The target is nitrogen regulatory protein PII from Negativicoccus succinicivorans.

Target sequence: MRESCYWIMVFVLNHGEGADLSAAFHHEHVSGVTVMPAKGSISNSFLAKLGMREIRKDLVFAIEERERARVLLPQMVERFKLVKKNRGIAYALPITGIYGSHALNECKVEKEEGEDIMWQVIYTVVDKGGANAVIESAGAAGARGGTILRGRGSASRNTTMIFDFPIEPEKEVVMVLAPQEKVQSIVGAISNKLHIDEPGHGIIFVQDVAAAYGLVEQK

Starting binder: MNLSKFSIVLLLLFILALASGSDTDDPEEAGIYVYASEEDKEEVKELYKEARKKAKEFLKEFLQ

Modelled complex:
Amino acid sequence: MRESCYWIMVFVLNHGEGADLSAAFHHEHVSGVTVMPAKGSISNSFLAKLGMREIRKDLVFAIEERERARVLLPQMVERFKLVKKNRGIAYALPITGIYGSHALNECKVEKEEGEDIMWQVIYTVVDKGGANAVIESAGAAGARGGTILRGRGSASRNTTMIFDFPIEPEKEVVMVLAPQEKVQSIVGAISNKLHIDEPGHGIIFVQDVAAAYGLVEQK
Amino acid sequence: MNLSKFSIVLLLLFILALASGSDTDDPEEAGIYVYASEEDKEEVKELYKEARKKAKEFLKEFLQ
């Protein structure tokens, strides 16, 4: 049997829902689950920004074989109602490299000609207080929403050693899920707003995702 | 109750390193799209190196 492809499933949920998701994954025999409490804000809309309230969030990631994750991810999205506005987001990243194994290159997200929408996640890291400017500029460029996480949290007892990182100065991370075709205009708007070429003004990361949920969309 | 401290930026880079899997300490060489000043990109390389080490350790234990 050849090596299996694995997905990293990432969820941003309201406080307390991380424990519920962990229990659901345990019932499904998913063993690679980590729950991390954090604090963050979610704008109700880009148009009605009246000030963001800091609310408690649970950041959950779980690693599972791709074919199981393809079933589990949408099941959990429905269970936690992530397709509704302001509930949270979920996405999956393929694990494409491990110890130099060539077999994992087959696990990359592949764009098929003319069929599926490719999604990307845009992470923008700014100093405390900068997240609103990111959301405003992203919205002006067509982003439908975003999630703000602020840069200090306490891990639950289920946190593995992998989250024993040093404390950093307070940062905010804005996560925006977008179709690949919109990503360059969104990144451009954020970059211009932040003056990203100047030191200390921000950092943007973009990554392909295998699946994405938590978007408000009317078709 | 067991509490651990963490950096949200290092957690982000850890997740990106898990997905990338490249054998490099430079996230852009690993195929991660990065937009920042050149000075900030150098700082990110140092943080990414730490995150990648943790990601490799995690995957080694996870996959046995």

All structures and outcomes here were predicted by computation rather than measured, and real binding may differ.

## Step 1: Both helices and the strand

A19F + V34A + D40Y ranked far worse than the starting design, which remained the current lead. The binder's Ala19 had rested against target Leu93, Val34 against target Phe205, and Asp40 had hydrogen-bonded to the backbone of target Gly200. The variant could not be placed reliably, so crowding by the two new rings was only a possible cause.

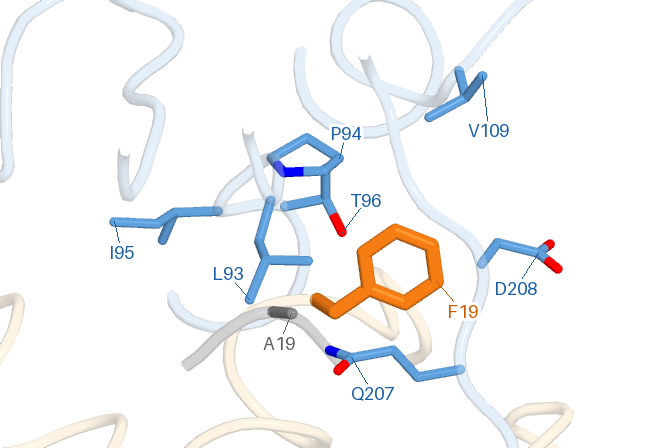
A19F, with the old side chain in gray, the new one in orange, and target residues including Leu93, Thr96 and Gln207 in blue. Dashes in these pictures mark polar contacts in a single prediction; the discussion ignores those that don't recur across predictions.

## Step 2: The N-terminus and the strand

S4K + Y33Q scored far above the start and became the current lead. Like the tyrosine before it, binder Gln33 lay against target Val206 and paired with its backbone. Binder Lys4 only grazed target Pro166 and Glu168, as the serine had grazed target Gly153. These contacts did not explain so large a gain.

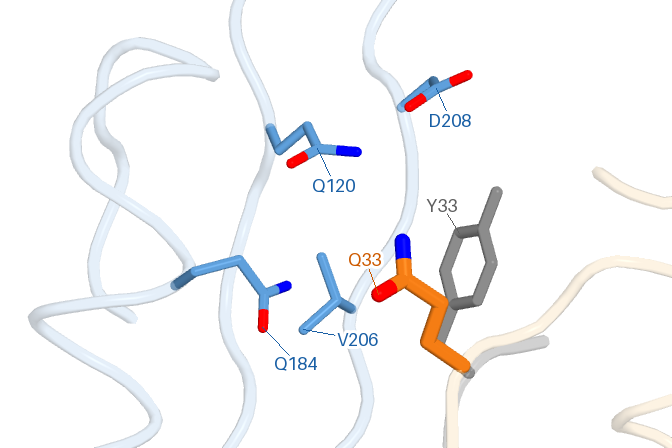
Y33Q beside target Gln120, Gln184 and Val206.

## Step 3: One swap in each helix

L18F + K54L gave a much poorer predicted binder than the current lead. In the binder's first helix, Phe18 traded target Ile8 for Phe163 and gained a backbone hydrogen bond to target Thr96. In the second, Leu54 lost the lysine's contact with target Phe165. Either loss of packing could have mattered.

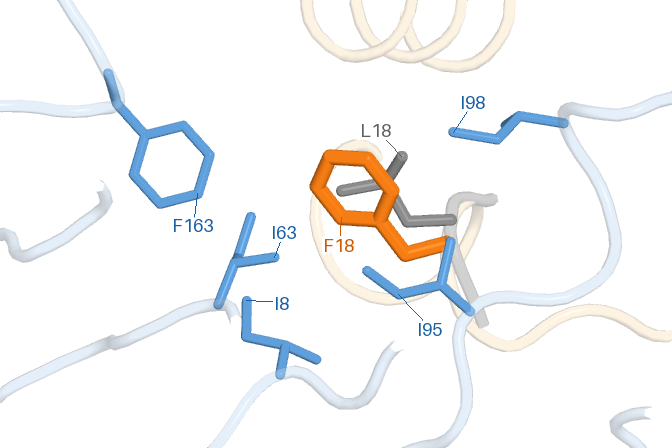
L18F among target Ile8, Ile95 and Phe163.

## Step 4: Proline and alanine

L11P + F62A was expected to hurt badly. Binder Leu11 had touched target Met36, Phe163 and Phe165, and proline kept only the last. Binder Ala62 reached neither of the ring's former partners, target Tyr6 and Ile63. Besides removing hydrophobic surface, proline may have strained the first helix, since it lacks a backbone NH.

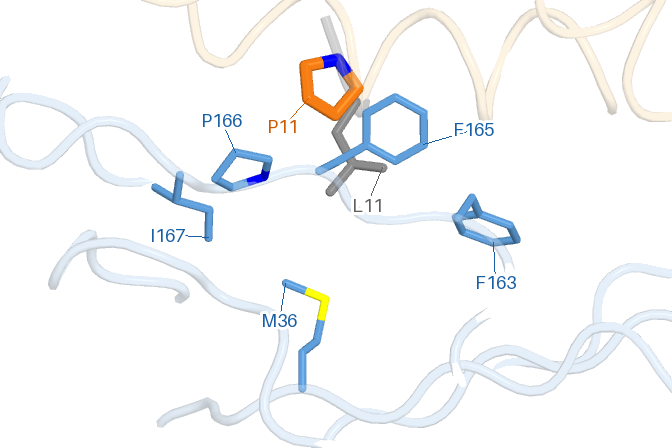
L11P near target Met36, Phe163 and Phe165.

## Step 5: The first helix and following loop

L12W + L18F + S22M ranked far below the current lead. Binder Trp12 kept target Tyr123 but left Phe205 for Leu149 and Met175. Binder Phe18 again lost target Ile8, while position 22 still made no lasting contact. The larger rings may have fitted less well than the leucines.

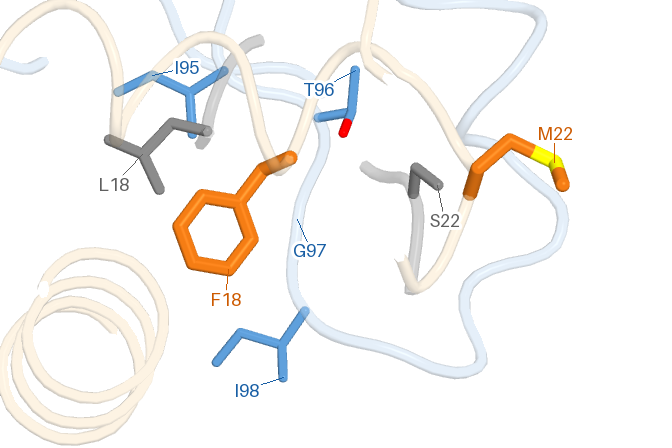
L18F and S22M near target Ile95, Thr96 and Ile98, with the old binder laid onto the new pose.

## Step 6: Along the second helix

D40N + K56I + F62V scored below the current lead. Binder Asn40 hydrogen-bonded to the target backbone at His201 instead of Gly200, and moved from target Pro199 to Ile203. Binder Ile56 added target Ile98, but Val62 lost target Tyr6 and Ile63. The new contacts apparently did not make up for the old.

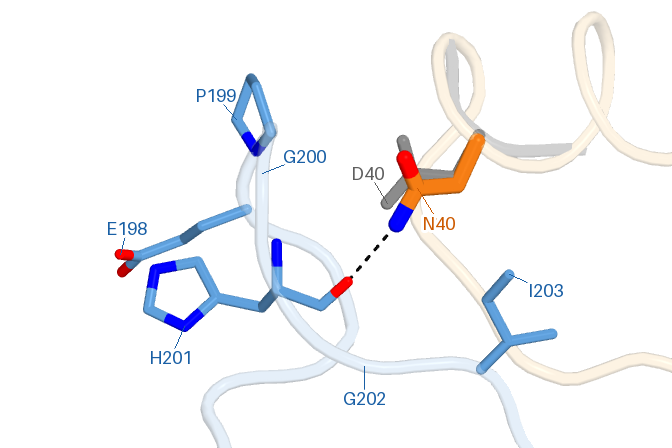
D40N beside target Pro199, Gly200, His201 and Ile203.

## Step 7: Two leucines

L13T + L63I made a poorer predicted binder. The shorter, more polar Thr13 of the binder no longer reached target Phe205, whereas Ile63 stayed against target Tyr6. That made position 13 the likelier cause, though both new residues are beta-branched and generally suit a helix less well than leucine.

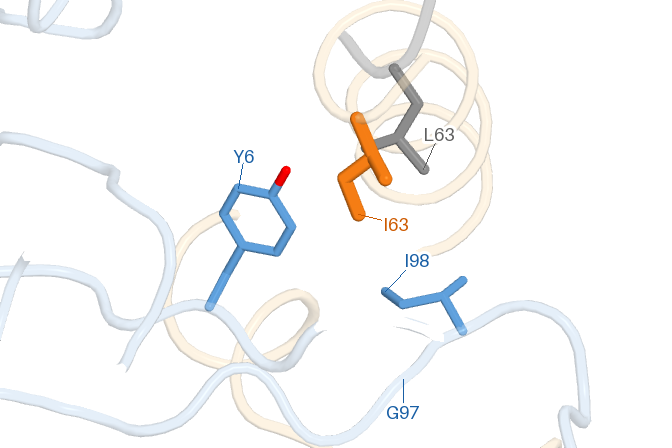
L63I near target Tyr6, Gly97 and Ile98.

## Step 8: Positions 4, 33 and 34

K4S + Q33E + V34T ranked better and was carried forward as the current lead. Binder Glu33 kept its backbone pairing with target Val206 and added a hydrogen bond to target Gln184, whose amide is a natural partner for a carboxylate. Binder Thr34, similar in shape to valine, stayed on target Phe205, and the restored Ser4 made no consistent contact. The added bond was a plausible source of the gain, although no swap was tested alone.

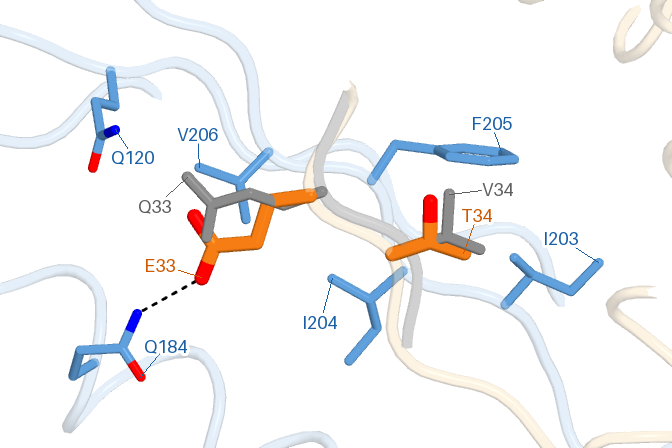
Q33E and V34T alongside target Gln184, Phe205 and Val206.

## Step 9: From the strand into the second helix

T34M + S37F + E39V scored far below the new lead. Binder Met34 still touched target Phe205, but the pose moved. Binder Ser37 had paired with the backbone of target Ile196 and nestled against target Asp197, Glu198 and Pro199. Phenylalanine kept none of this, perhaps being too bulky for that loop, and binder Val39 also lost target Pro199.

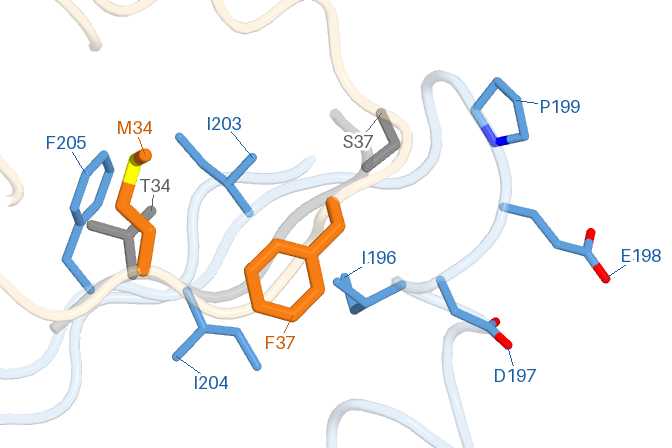
S37F and T34M with target Ile196, Pro199 and Phe205.

## Step 10: Amides on either side of the strand

With I32Q + D40N, the design ranked far worse. Binder Ile32 had leaned on target Phe205, while Asp40 had touched target Pro199 and Ile203 and hydrogen-bonded to the target's Gly200 backbone. No dependable pose emerged, so the effects of losing a hydrophobic side chain and a charge could not be traced.

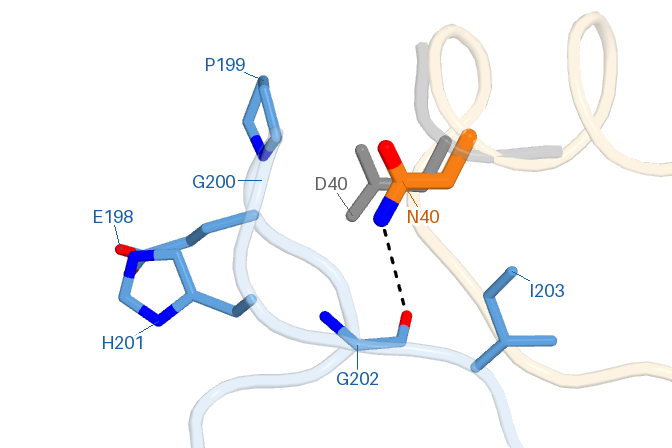
D40N near target Pro199, Gly200 and Ile203.

## Step 11: Two alanines

A19Q + A36R was expected to hurt considerably. Binder Gln19 left target Leu93 and hydrogen-bonded to target Gln207, while Arg36 remained on target Ile203. The binder shifted, and its Leu16 lost target Tyr123, suggesting that at least one longer side chain did not fit the original seating.

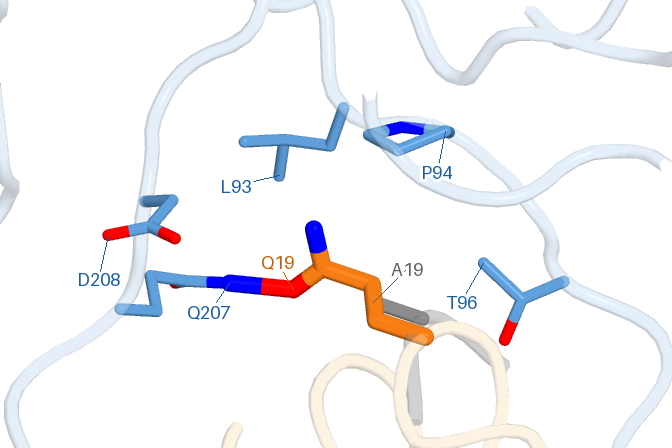
A19Q among target Leu93, Thr96 and Gln207.

## Step 12: Position 36 and the C-terminal end

A36E + K60L + F62A produced a far poorer predicted binder. Binder Glu36 kept target Ile203 and position 60 stayed out of contact, but Ala62 gave up target Tyr6 and Ile63 for a backbone hydrogen bond to target Ser31. Binder Leu18, Ala19 and Gly21 all lost their hydrogen bonds to target Thr96, which probably added to the cost.

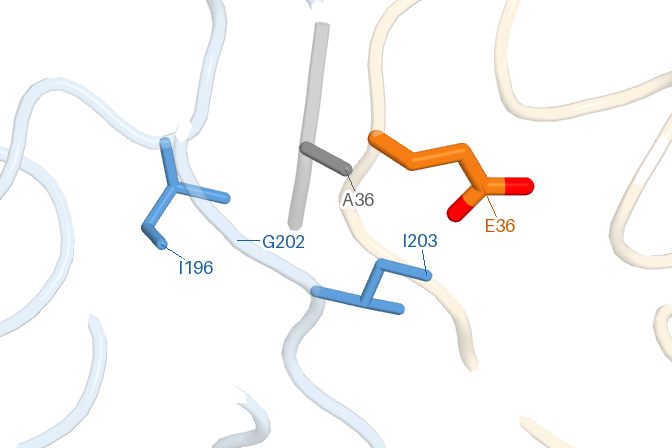
A36E near target Ile196, Gly202 and Ile203.

## Step 13: Between the first helix and the strand

G21I + I32V ranked much worse than the current lead. The backbone of binder Gly21 had hydrogen-bonded to target Thr96, whereas isoleucine merely brushed it and neighboring Gly97. Binder Val32 retained target Phe205, but the pose changed. Glycine may have allowed a turn that a branched residue could not easily follow.

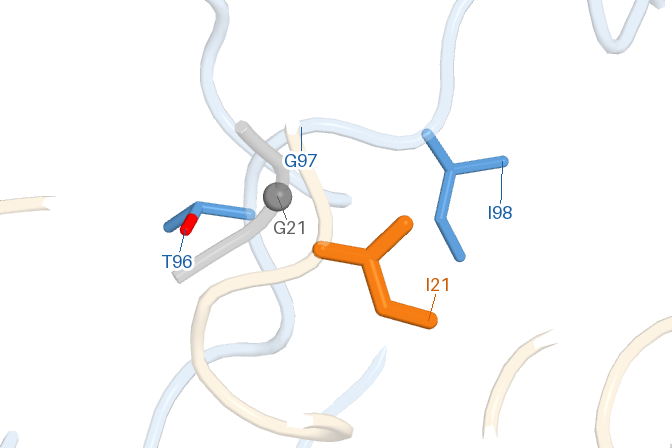
G21I beside target Thr96, Gly97 and Ile98.

## Step 14: Leucine and tyrosine

A36L + F62Y scored far below the current lead. Binder Leu36 still met target Ile203, and Tyr62 kept target Tyr6 and Ile63 while adding a hydrogen bond to the latter's backbone. Nothing in these contacts accounted for the drop.

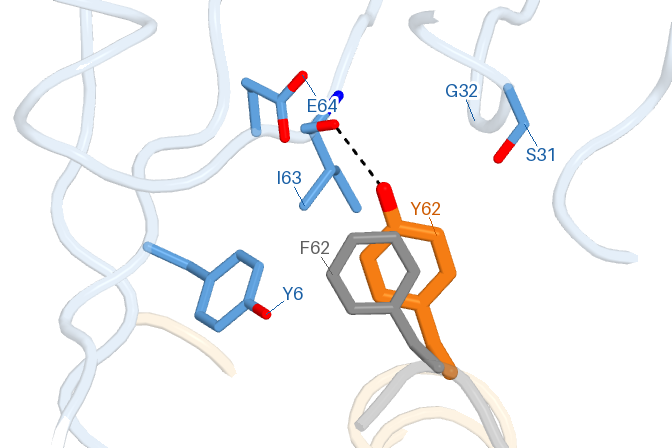
F62Y among target Tyr6, Ser31 and Ile63.

## Step 15: Positions 18 and 58

L18F + F58T was a much poorer predicted binder. This time binder Phe18 kept target Ile8 and added Ile63 and Ile95, but its backbone bond moved from target Thr96 to Tyr99. Binder Ala19 also lost its bond to Thr96, and Thr58 lost target Ile63. The extra packing seemingly could not offset these changes.

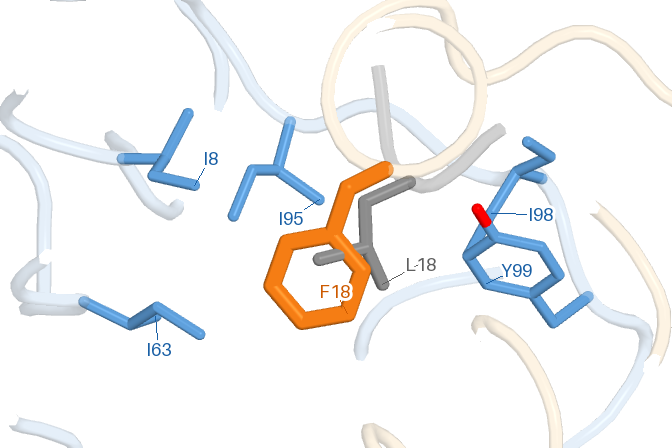
L18F surrounded by target Ile8, Ile63, Ile95 and Tyr99.

## Step 16: Serine and isoleucine

T34S + D40I ranked worse. Binder Ser34 touched target Ile203 as well as Phe205. Binder Ile40 kept target Ile203 but lost Pro199 and the hydrogen bond to Gly200, which a hydrocarbon side chain cannot make. The pose shifted and binder Ser37 lost some packing, consistent with a looser predicted hold on this target loop.

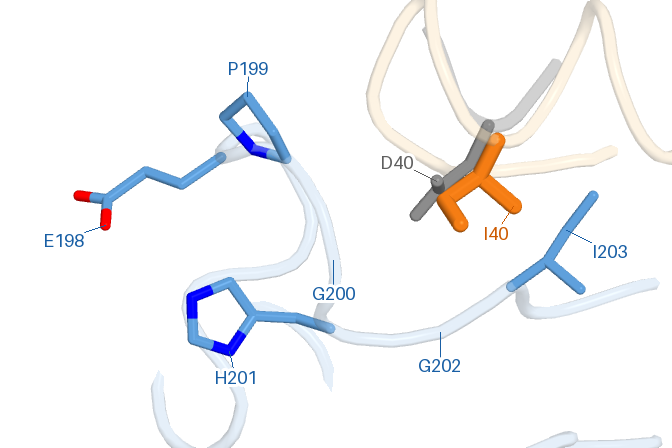
D40I beside target Pro199, Gly200 and Ile203.

## Step 17: Lysine and phenylalanine

T34K + L59F was expected to hurt greatly. Binder Lys34 stayed on target Phe205, while Phe59 kept target Ile95 and exchanged Tyr99 for Tyr6 and Ile98. Binder Leu18 lost its backbone pairing with target Thr96, possibly because the larger ring rearranged the packing nearby.

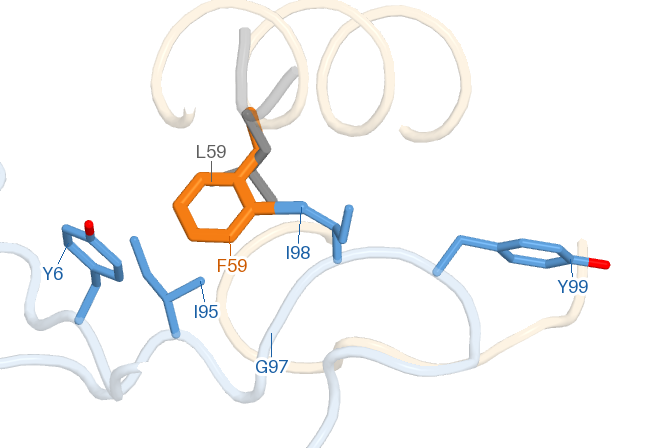
L59F among target Tyr6, Ile95, Ile98 and Tyr99.

## Step 18: Two phenylalanines

F6W + F58D scored below the current lead. Binder Trp6 reached target Lys171, where the phenylalanine had no stable partner. Binder Asp58 touched target Ile162 instead of Ile63, and Phe62 lost target Tyr6. A carboxylate probably suited this hydrophobic patch less well than a ring.

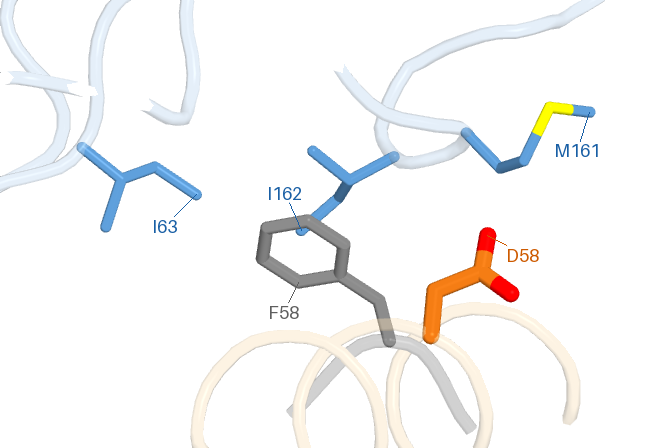
F58D near target Ile63, Met161 and Ile162.

## The best design

The design from step 8 finished on top and ranked far better than the start. With Ser4 restored, it differed from the start only by Y33E + V34T.

Final binder: MNLSKFSIVLLLLFILALASGSDTDDPEEAGIETYASEEDKEEVKELYKEARKKAKEFLKEFLQ

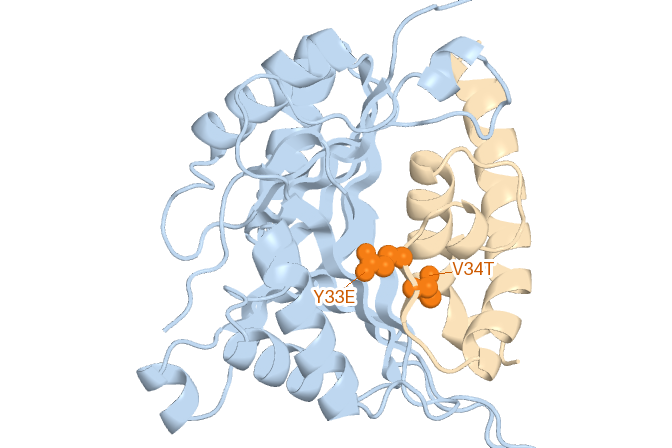
The whole final complex, with the target in pale blue, the binder in pale orange, and the Y33E and V34T side chains as orange spheres.

## What this target wants

The predictions favored a short binder strand paired with the backbone of target Ile204 and Val206. It did best with polar Glu33 joining Tyr35 in hydrogen-bonding to target Gln184, and compact Thr34 on target Phe205. Just beyond it, the preferred binder residues were small Ala36 and Ser37, with Asp40 bonding to the backbone of target Gly200.

The helices supplied most of the hydrophobic packing. Binder Leu11 covered target Met36, binder Leu12, Leu13 and Leu16 gathered around target Phe205, and the backbone from binder Leu18 to Gly21 held target Thr96. In the second helix, the predictions favored phenylalanines at 58 and 62 against target Ile63 and Tyr6, and leucine at 59 against target Ile95 and Tyr99.

They disfavored designs with more bulk at binder positions 18, 19, 21, 36 or 37, a replacement for Asp40, or smaller side chains at 11, 13, 58 or 62. Because swaps always came in groups, these preferences were inferences, best supported at positions 18, 36, 40 and 62, where changes repeatedly accompanied a worse ranking.